# Fitting a nanobody to the surface of a PPC domain

The binder covers a surface built mostly from loops, where exposed aromatic rings lie among charged and small polar side chains, with short stretches of strand alongside. This surface belongs to a PPC domain-containing protein from Gammaproteobacteria, and the binder is a nanobody of 120 residues. All structures and outcomes here come from computational prediction, and no binding has been measured.

Target sequence: MNSKEMGSGPVLVVGYQAGSDCGGLSESNLSADKGNWLHYSVEVPAGMSSLQVNIAGGSGDADLYVREGSQPTLSSYDCRPWVDGNEESCSIDNPAATSWHISIYGYSDFSGVSLNAQWQP

Starting nanobody: QVQLQESGGGLVQPGGSLRLSCTASESISSFNAMGWYRQISGKERELVARITRRYGEIDYSDSVKGRFTITRDNTKNTVYLQMNSLKRGDTAVYYCNAESYSSSVFSSIWGQGTQVTVSS

Here is the predicted structure of the unmutated complex.
């Protein structure tokens, strides 16, 4: 559950429920100012065939970053689509059974962005 | 499979210059980004310079700004790194990197690396 605030407080890991089949994370109405980050993570179970992460909607220009095991930075990531606008997705085949960090960076101010991250067997 | 071939590394004195080249086995005009990373012995690999497809932006690390210049020649499928005013701290293995993104598939491709040694 995100609001318009971010950055200066403690890192909020939005909760998820691990499933035996598939599972993930879903957030809506996300916003941040230019230069600021929203940070999330999921714990991917062993034996999953894919992890799909996408952002969509809203206004502004939000950039998606995905990284295995550690929080992404502007220069350290496993996937960074970096297309114009807010329609970005990352597909990870046979993801490692560990934490996967998903971050959204404000290339410009953005609002109303949705995030979906889903793993499946 | 796209392959990247680096060349131009070597031994040079402080204050000297080198030009690195990275040639791709396919057209480079479709890559989302191409650039150079380096690994200084005992440290993690770090960005040096990168040309991105979005807006043609060029990213330089702070440690090389004003000394290094990245350029691209699409007709030769080659990206160059002109390294001027080299310092002993620039000694590293330099890796060419290309990123592509299509149909939600992100790929990151690395060259084998080329050694640059700055020593008197």
């Amino acid at each position: 559950m995100n609001s318009k605030e971010m950055g200066s407080g403690p890192v909020l890991v939005v909760g998820y429920q691990a499933g035996s089949d598939c599972g993930g994370l879903s957030e809506s109405n996300l916003s941040a100012d230019k230069g600021n980050w929203l940070h999330y993570s999921v714990e991917v179970p062993a034996g999953m065939s894919s992890l799909q992460v996408n952002i969509a909607g809203g206004s502004g220009d939000a950039d998606l970053y995905v990284r295995e095991g550690s929080q992404p930075t502007l220069s350290s990531y496993d996937c960074r689509p970096w297309v114009d606008g807010n329609e970005e997705s990352c597909s990870i085949d046979n993801p490692a059974a560990t934490s996967w960090h998903i971050s959204i960076y404000g290339y410009s101010d953005f609002s109303g962005v949705s995030l979906n991250a889903q793993w499946q067997p | 499979q796209v392959q990247l071939q680096e060349s131009g590394g070597g031994l040079v004195q402080p204050g000297g210059s080198l030009r690195l080249s990275c040639t791709a086995s396919e057209s480079i005009s479709s890559f989302n980004a191409m650039g150079w990373y380096r690994q200084i012995s005992g440290k993690e690999r770090e960005l040096v310079a990168r040309i991105t497809r979005r807006y043609g932006e060029i990213d330089y690390s702070d440690s090389v700004k004003g000394r290094f210049t990245i350029t691209r020649d699409n007709t030769k499928n080659t990206v160059y790194l002109q390294m001027n005013s080299l310092k002993r701290g620039d000694t590293a293995v330099y890796y060419c990197n290309a990123e592509s993104y299509s149909s939600s598939v992100f790929s990151s491709i690395w060259g084998q690396g080329t050694q640059v040694t700055v020593s008197s």

Residues are numbered sequentially along each chain, without an antibody numbering scheme. Each mutant is made from the best design so far, the incumbent, and compared with it.

## CDR2 and the target's aspartates

In the starting model, the binder's CDR2 faces the target's Asp61, Asp63, Asp84, Trp82 and Tyr107. CDR3 runs along the target's loop from Tyr77 to Val83 and reaches the strand bearing Ser89 and Ser91.

The first mutant changes the binder's Arg54 to Tyr and Ser104 to Gly, and the modelled interface deteriorates. In the incumbent, Arg54 forms salt bridges with the target's Asp61 and Asp63, lies against Trp82 and Tyr107, and hydrogen bonds to the backbone of Val83. Ser104 hydrogen bonds to the target's Ser89 and pairs backbone to backbone with Ser91. The mutant cannot be placed reliably, so its own contacts are unknown. Losing the positive charge is a plausible cause, although the two replacements are not separated.

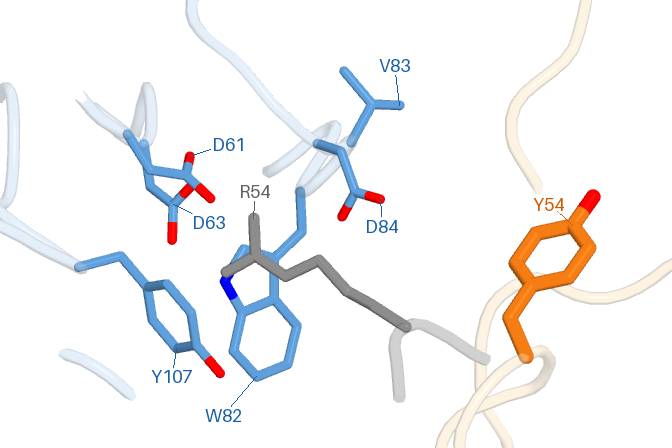
Arg54 to Tyr, laid onto the earlier pose near Asp61, Asp63, Trp82 and Tyr107, with the old side chain gray, the new one orange and the target's residues blue. In every panel, a dashed line is a polar contact in that particular model; the discussion ignores those that don't recur across predictions.

Changing Arg54 to His, on its own, is predicted to be harmful. No dependable binding mode emerges. Histidine is shorter than arginine and mostly uncharged at neutral pH, which suggests that the target's Asp61 and Asp63 are left without the positive partner they need.

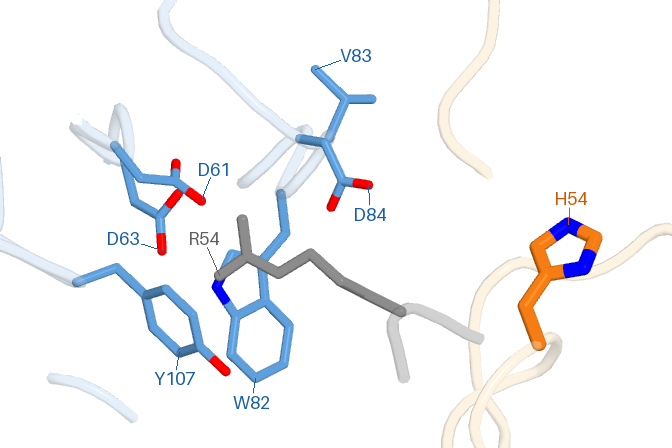
Arg54 to His, superimposed on the earlier pose beside the target's Asp61, Asp63, Trp82 and Tyr107.

With the binder's Tyr55 to Glu and Glu99 to Tyr, the modelled interface deteriorates. Tyr55 normally hydrogen bonds to the target's Asp84 and rests on Tyr107, while Glu99 both hydrogen bonds to Tyr77 and lies against it. The new complex is too uncertain to inspect. Glutamate at 55 could be repelled by the aspartates, and a ring at 99 could crowd Tyr77, so either may be responsible.

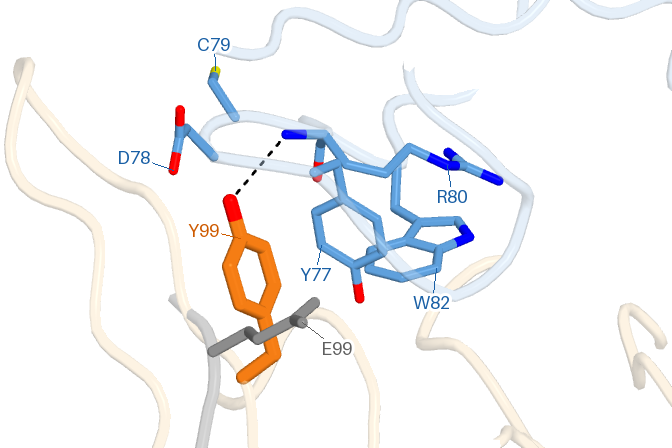
Glu99 to Tyr, shown with the target's Tyr77, Arg80 and Trp82.

The pairing of Ala33 to Asp with Arg54 to Val is predicted to be harmful. The binder's Ala33, in CDR1, has no consistent contact at this stage, and the mutant has no trustworthy pose. Valine cannot supply the salt bridges of Arg54, and the aspartate adds negative charge to a binder facing an acidic surface. Both may contribute.

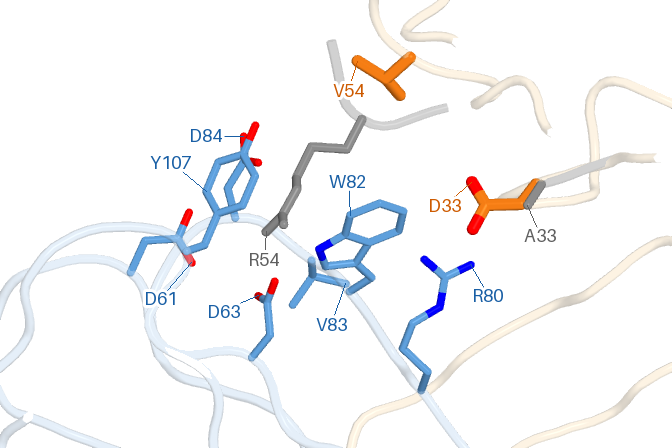
Arg54 to Val and Ala33 to Asp, overlaid on the earlier pose near the target's Asp61, Asp63, Arg80 and Trp82.

## CDR3 and the rim of the interface

Next come the binder's Glu57 to Gln and Tyr101 to Trp, a combination predicted to be harmful. Glu57, in CDR2, hydrogen bonds to the target's Tyr107 and packs against it. Tyr101, in CDR3, covers Pro81, Val83 and Ser89, and hydrogen bonds to both the side chain and the backbone of that serine. The mutant's placement is uncertain. Tryptophan is bulkier and lacks the hydroxyl, so it may fit this spot poorly, but an effect of Gln57 cannot be excluded.

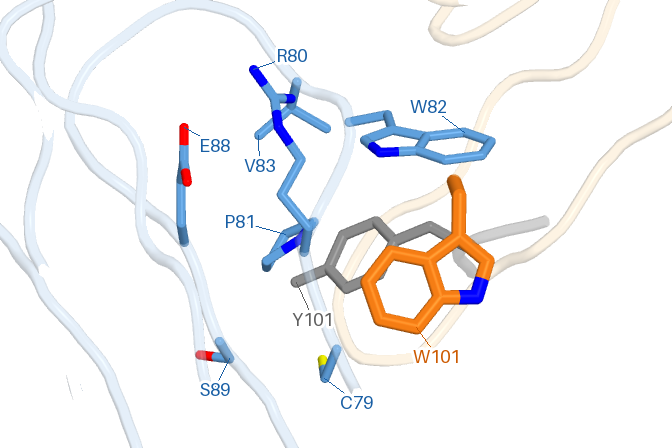
Tyr101 to Trp, with the target's Pro81, Val83 and Ser89 among the residues drawn.

When Glu99 to Gln is combined with Ser104 to Gly, the modelled interface improves greatly. Gln99 keeps the hydrogen bond and packing with the target's Tyr77 and adds a hydrogen bond to Trp82. Gly104 gives up the bond to Ser89 but preserves the backbone pairing with Ser91. Elsewhere, the binder's Arg50 is no longer close to the like charge of the target's Arg80.

An amide can both donate and accept hydrogen bonds, and it is easier to bury among aromatic rings than a carboxylate. Glycine may let the backbone settle against the strand. Neither replacement can take sole credit, and both are carried forward in the new incumbent.

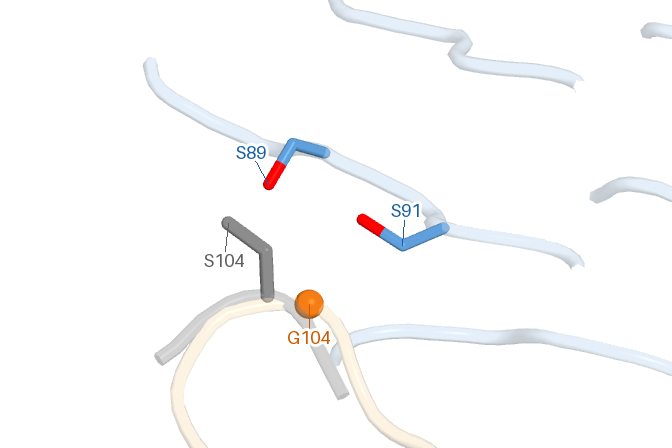
Ser104 to Gly beside the target's Ser89 and Ser91.

A single change in CDR1, Asn32 to Leu, is predicted to be very harmful. The binder's Asn32, which initially bonded to the backbone of the target's Pro81, sits against Trp82 in this incumbent. Leucine sits against the same ring, so the contacts do not explain the loss. A more hydrophobic side chain is not automatically a better neighbour for tryptophan.

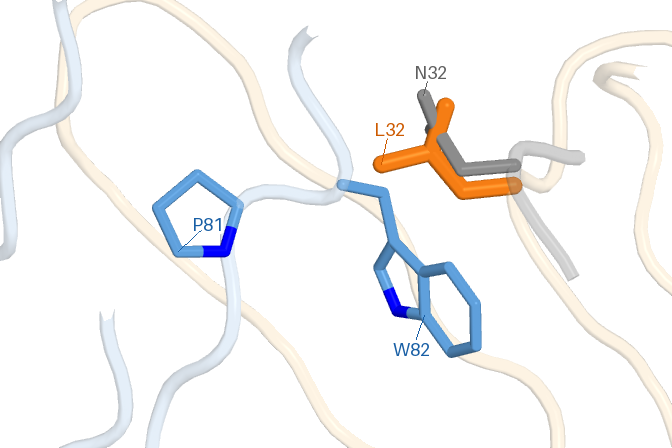
Asn32 to Leu next to the target's Pro81 and Trp82.

## The tip of CDR2 and its neighbours

Exchanging two adjacent binder residues, Arg54 to Tyr and Tyr55 to Arg, is predicted to be helpful. Before the exchange, Arg54 forms salt bridges with the target's Asp61, Asp63 and Asp84, while Tyr55 lies on Asp84 and Tyr107. Afterwards, Arg55 takes over the bridges to Asp61 and Asp63 and packs against Tyr107, still near the positive Arg80. Tyr54 rests on Trp82 and hydrogen bonds to the backbone of Val83.

The exchange joins the incumbent. Tyr54 also appeared in the first mutant, which had no arginine at either position. The likely lesson is that the aspartates need an arginine from this loop, and that supplying it from 55 frees 54 to cover Trp82.

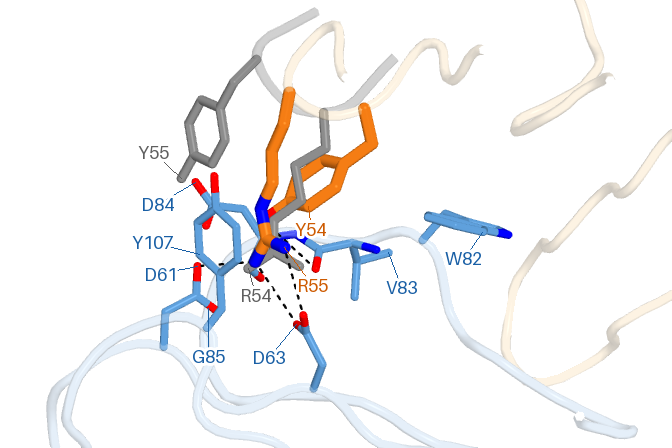
Arg54 to Tyr and Tyr55 to Arg among the target's Asp61, Asp63, Trp82, Val83 and Tyr107.

The modelled interface deteriorates sharply with Arg55 to Asn and Tyr101 to Phe. No reliable pose remains. Asparagine is too short and too neutral to reproduce the salt bridges to the target's Asp61 and Asp63. Phenylalanine could still cover Pro81 and Val83, but has no hydroxyl to offer Ser89.

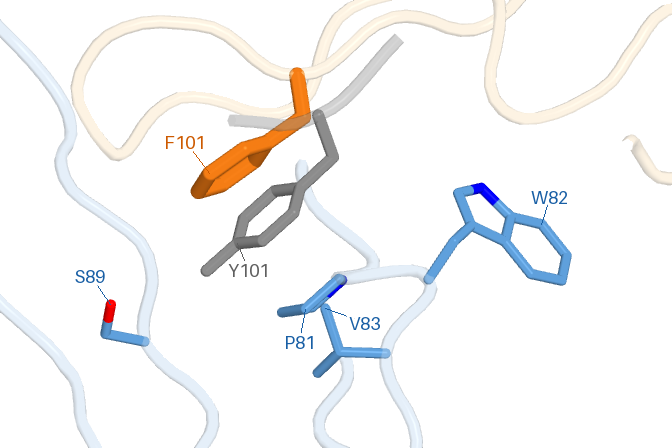
Tyr101 to Phe, laid onto the earlier pose by the target's Pro81, Trp82, Val83 and Ser89.

Arg55 to Phe, again with Tyr101 to Phe, is predicted to be very harmful. The binder's position is once more unresolved. A ring at 55 might pack on the target's Tyr107 as arginine does, but cannot balance the aspartates. Since this mutant and the previous one share Phe101, they do not tell us how much of the loss belongs to position 55.

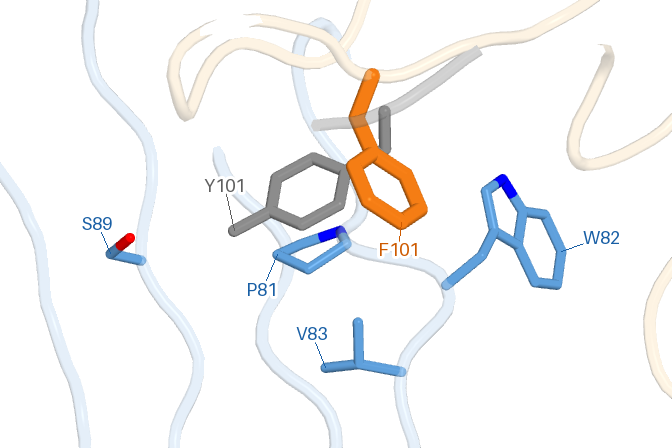
Tyr101 to Phe, superimposed on the earlier pose with the target's Pro81, Trp82, Val83 and Ser89.

For Arg55 to Pro together with Gly104 to Ala, the modelled interface deteriorates severely. The prediction settles on no convincing complex. Proline removes the charge and constrains the CDR2 backbone, while alanine adds a methyl group where the binder pairs with the target's Ser91. Tyr101 is intact here, so the recurring loss of Arg55 is the simplest explanation, though no mutant isolates it.

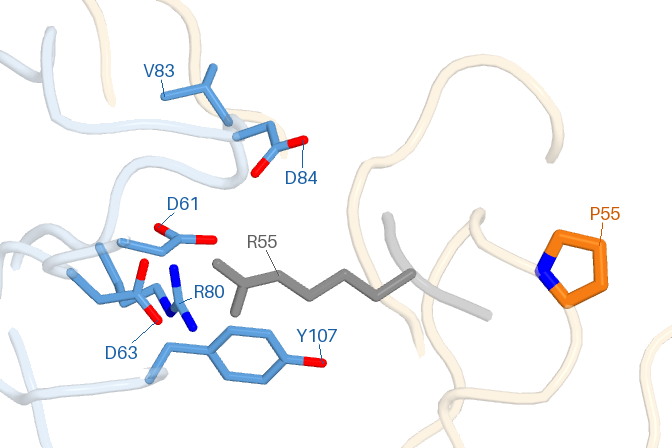
Arg55 to Pro, overlaid on the earlier pose near the target's Asp61, Asp63, Asp84 and Tyr107.

## Around the target's Trp82

The lone replacement of the binder's Thr52 to Ile is predicted to be helpful. Both side chains pack against the target's Trp82. Isoleucine keeps threonine's branched shape but trades the hydroxyl for more hydrocarbon, which probably suits the indole ring better. The neighbours adjust as well: the binder's Tyr54 gains a hydrogen bond to the target's Arg80, and its Arg50 loses contact with Trp82. Ile52 is carried forward.

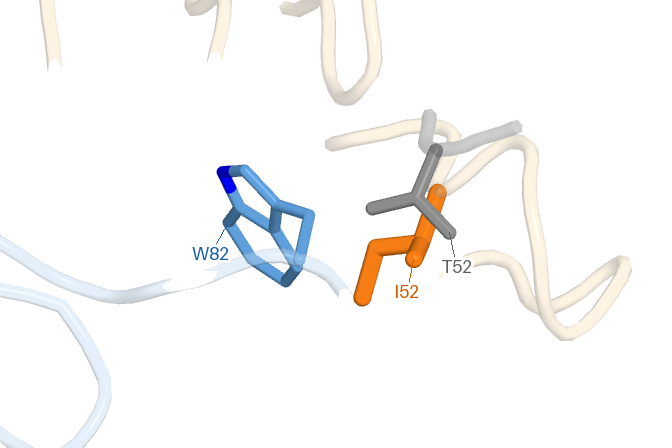
Thr52 to Ile against the target's Trp82.

Combining Arg50 to Tyr with Tyr101 to Leu is predicted to be strongly harmful. In the incumbent, the binder's Arg50 hydrogen bonds to the target's Tyr77 and to the backbone of Leu74, and Tyr101 bonds to Ser89. The mutant yields no credible placement. Tyrosine may not reproduce arginine's flexible reach, and leucine has neither ring nor hydroxyl, so polar anchors are at risk in both places.

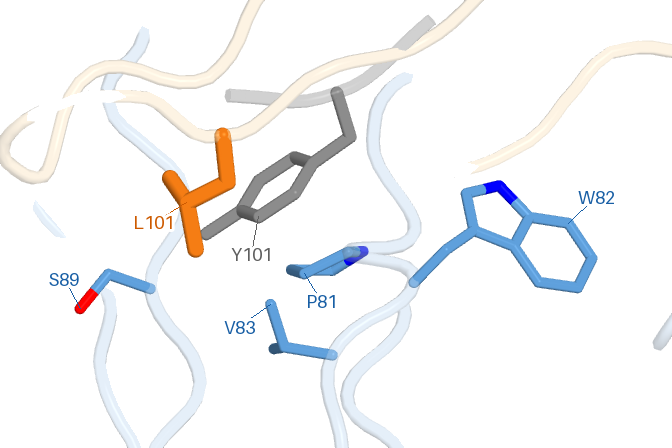
Tyr101 to Leu near the target's Pro81, Trp82, Val83 and Ser89.

With Ala33 to Trp and Arg50 to Trp, the modelled interface deteriorates markedly. The binder's Ala33 by now touches the target's Trp82, where there may be little room for another indole. Trp50 is unlikely to maintain the hydrogen bonds to Leu74 and Tyr77. With no dependable pose, both explanations remain inferences.

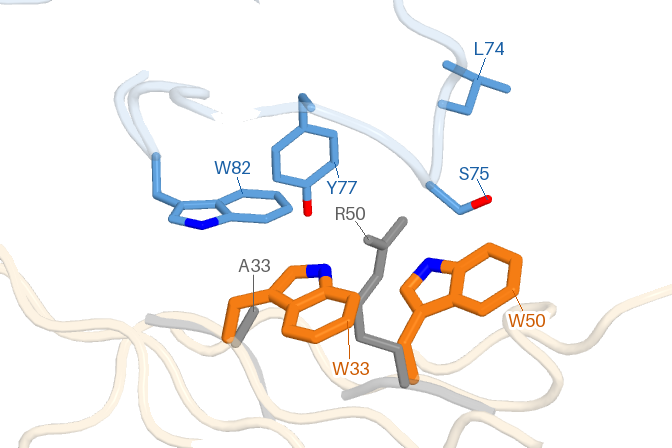
Arg50 to Trp and Ala33 to Trp, laid onto the earlier pose beside the target's Leu74, Ser75, Tyr77 and Trp82.

Tyr54 to Gln, made together with Gly104 to Ile, is predicted to be harmful. Like the tyrosine, Gln54 hydrogen bonds to the target's Arg80 and packs on Trp82 and Val83. It also bonds to Asp84 and the Val83 backbone, and the binder's Tyr101 gains contact with Trp82. Ile104, however, leans on Ser89 and loses the backbone pairing with Ser91. The added hydrogen bonds apparently do not compensate for losing that pairing, the ring at 54, or both.

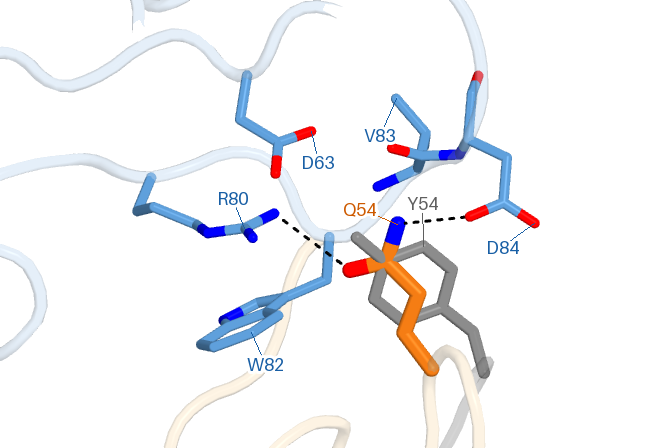
Tyr54 to Gln among the target's Arg80, Trp82, Val83 and Asp84.

## What this target wants from a binder

The best design is the incumbent carrying Thr52 to Ile, Arg54 to Tyr, Tyr55 to Arg, Glu99 to Gln and Ser104 to Gly. Its modelled interface is confidently placed and greatly improved over the start.

Final nanobody: QVQLQESGGGLVQPGGSLRLSCTASESISSFNAMGWYRQISGKERELVARIIRYRGEIDYSDSVKGRFTITRDNTKNTVYLQMNSLKRGDTAVYYCNAQSYSSGVFSSIWGQGTQVTVSS

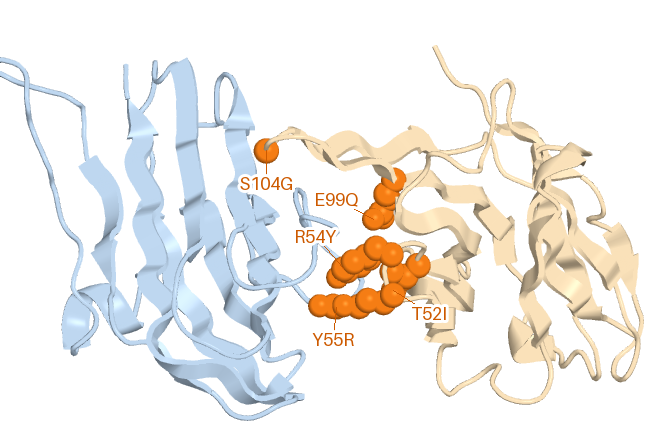
The whole final complex, with the target pale blue, the binder pale orange and the side chains that differ from the start as orange spheres.

The predictions favor an arginine at the tip of CDR2, best placed at 55 alongside Tyr54, where it meets the target's Asp61, Asp63 and Asp84. Around the target's Trp82, they favor a branched hydrophobic residue at 52, a ring at 54, asparagine at 32 and the small Ala33. In CDR3, they favor a neutral amide at 99 between the target's Tyr77 and Trp82, together with glycine at 104 for backbone pairing with Ser91.

The binder's Arg50, Glu57 and Tyr101 are worth keeping for their modelled hydrogen bonds to the target's Leu74 and Tyr77, Tyr107, and Ser89, respectively, although none is tested alone. Leu47 and Phe106, never varied, complete the interface against the target's Ser75 and the stretch from Tyr77 to Arg80.

Above all, the predictions argue against leaving both 54 and 55 without arginine, and against leucine at 32. More tentatively, because these come only in pairs, they disfavor new acidic residues at 33 or 55, bulky side chains at 33, 99 or 104, and replacements that remove the hydroxyl of Tyr101.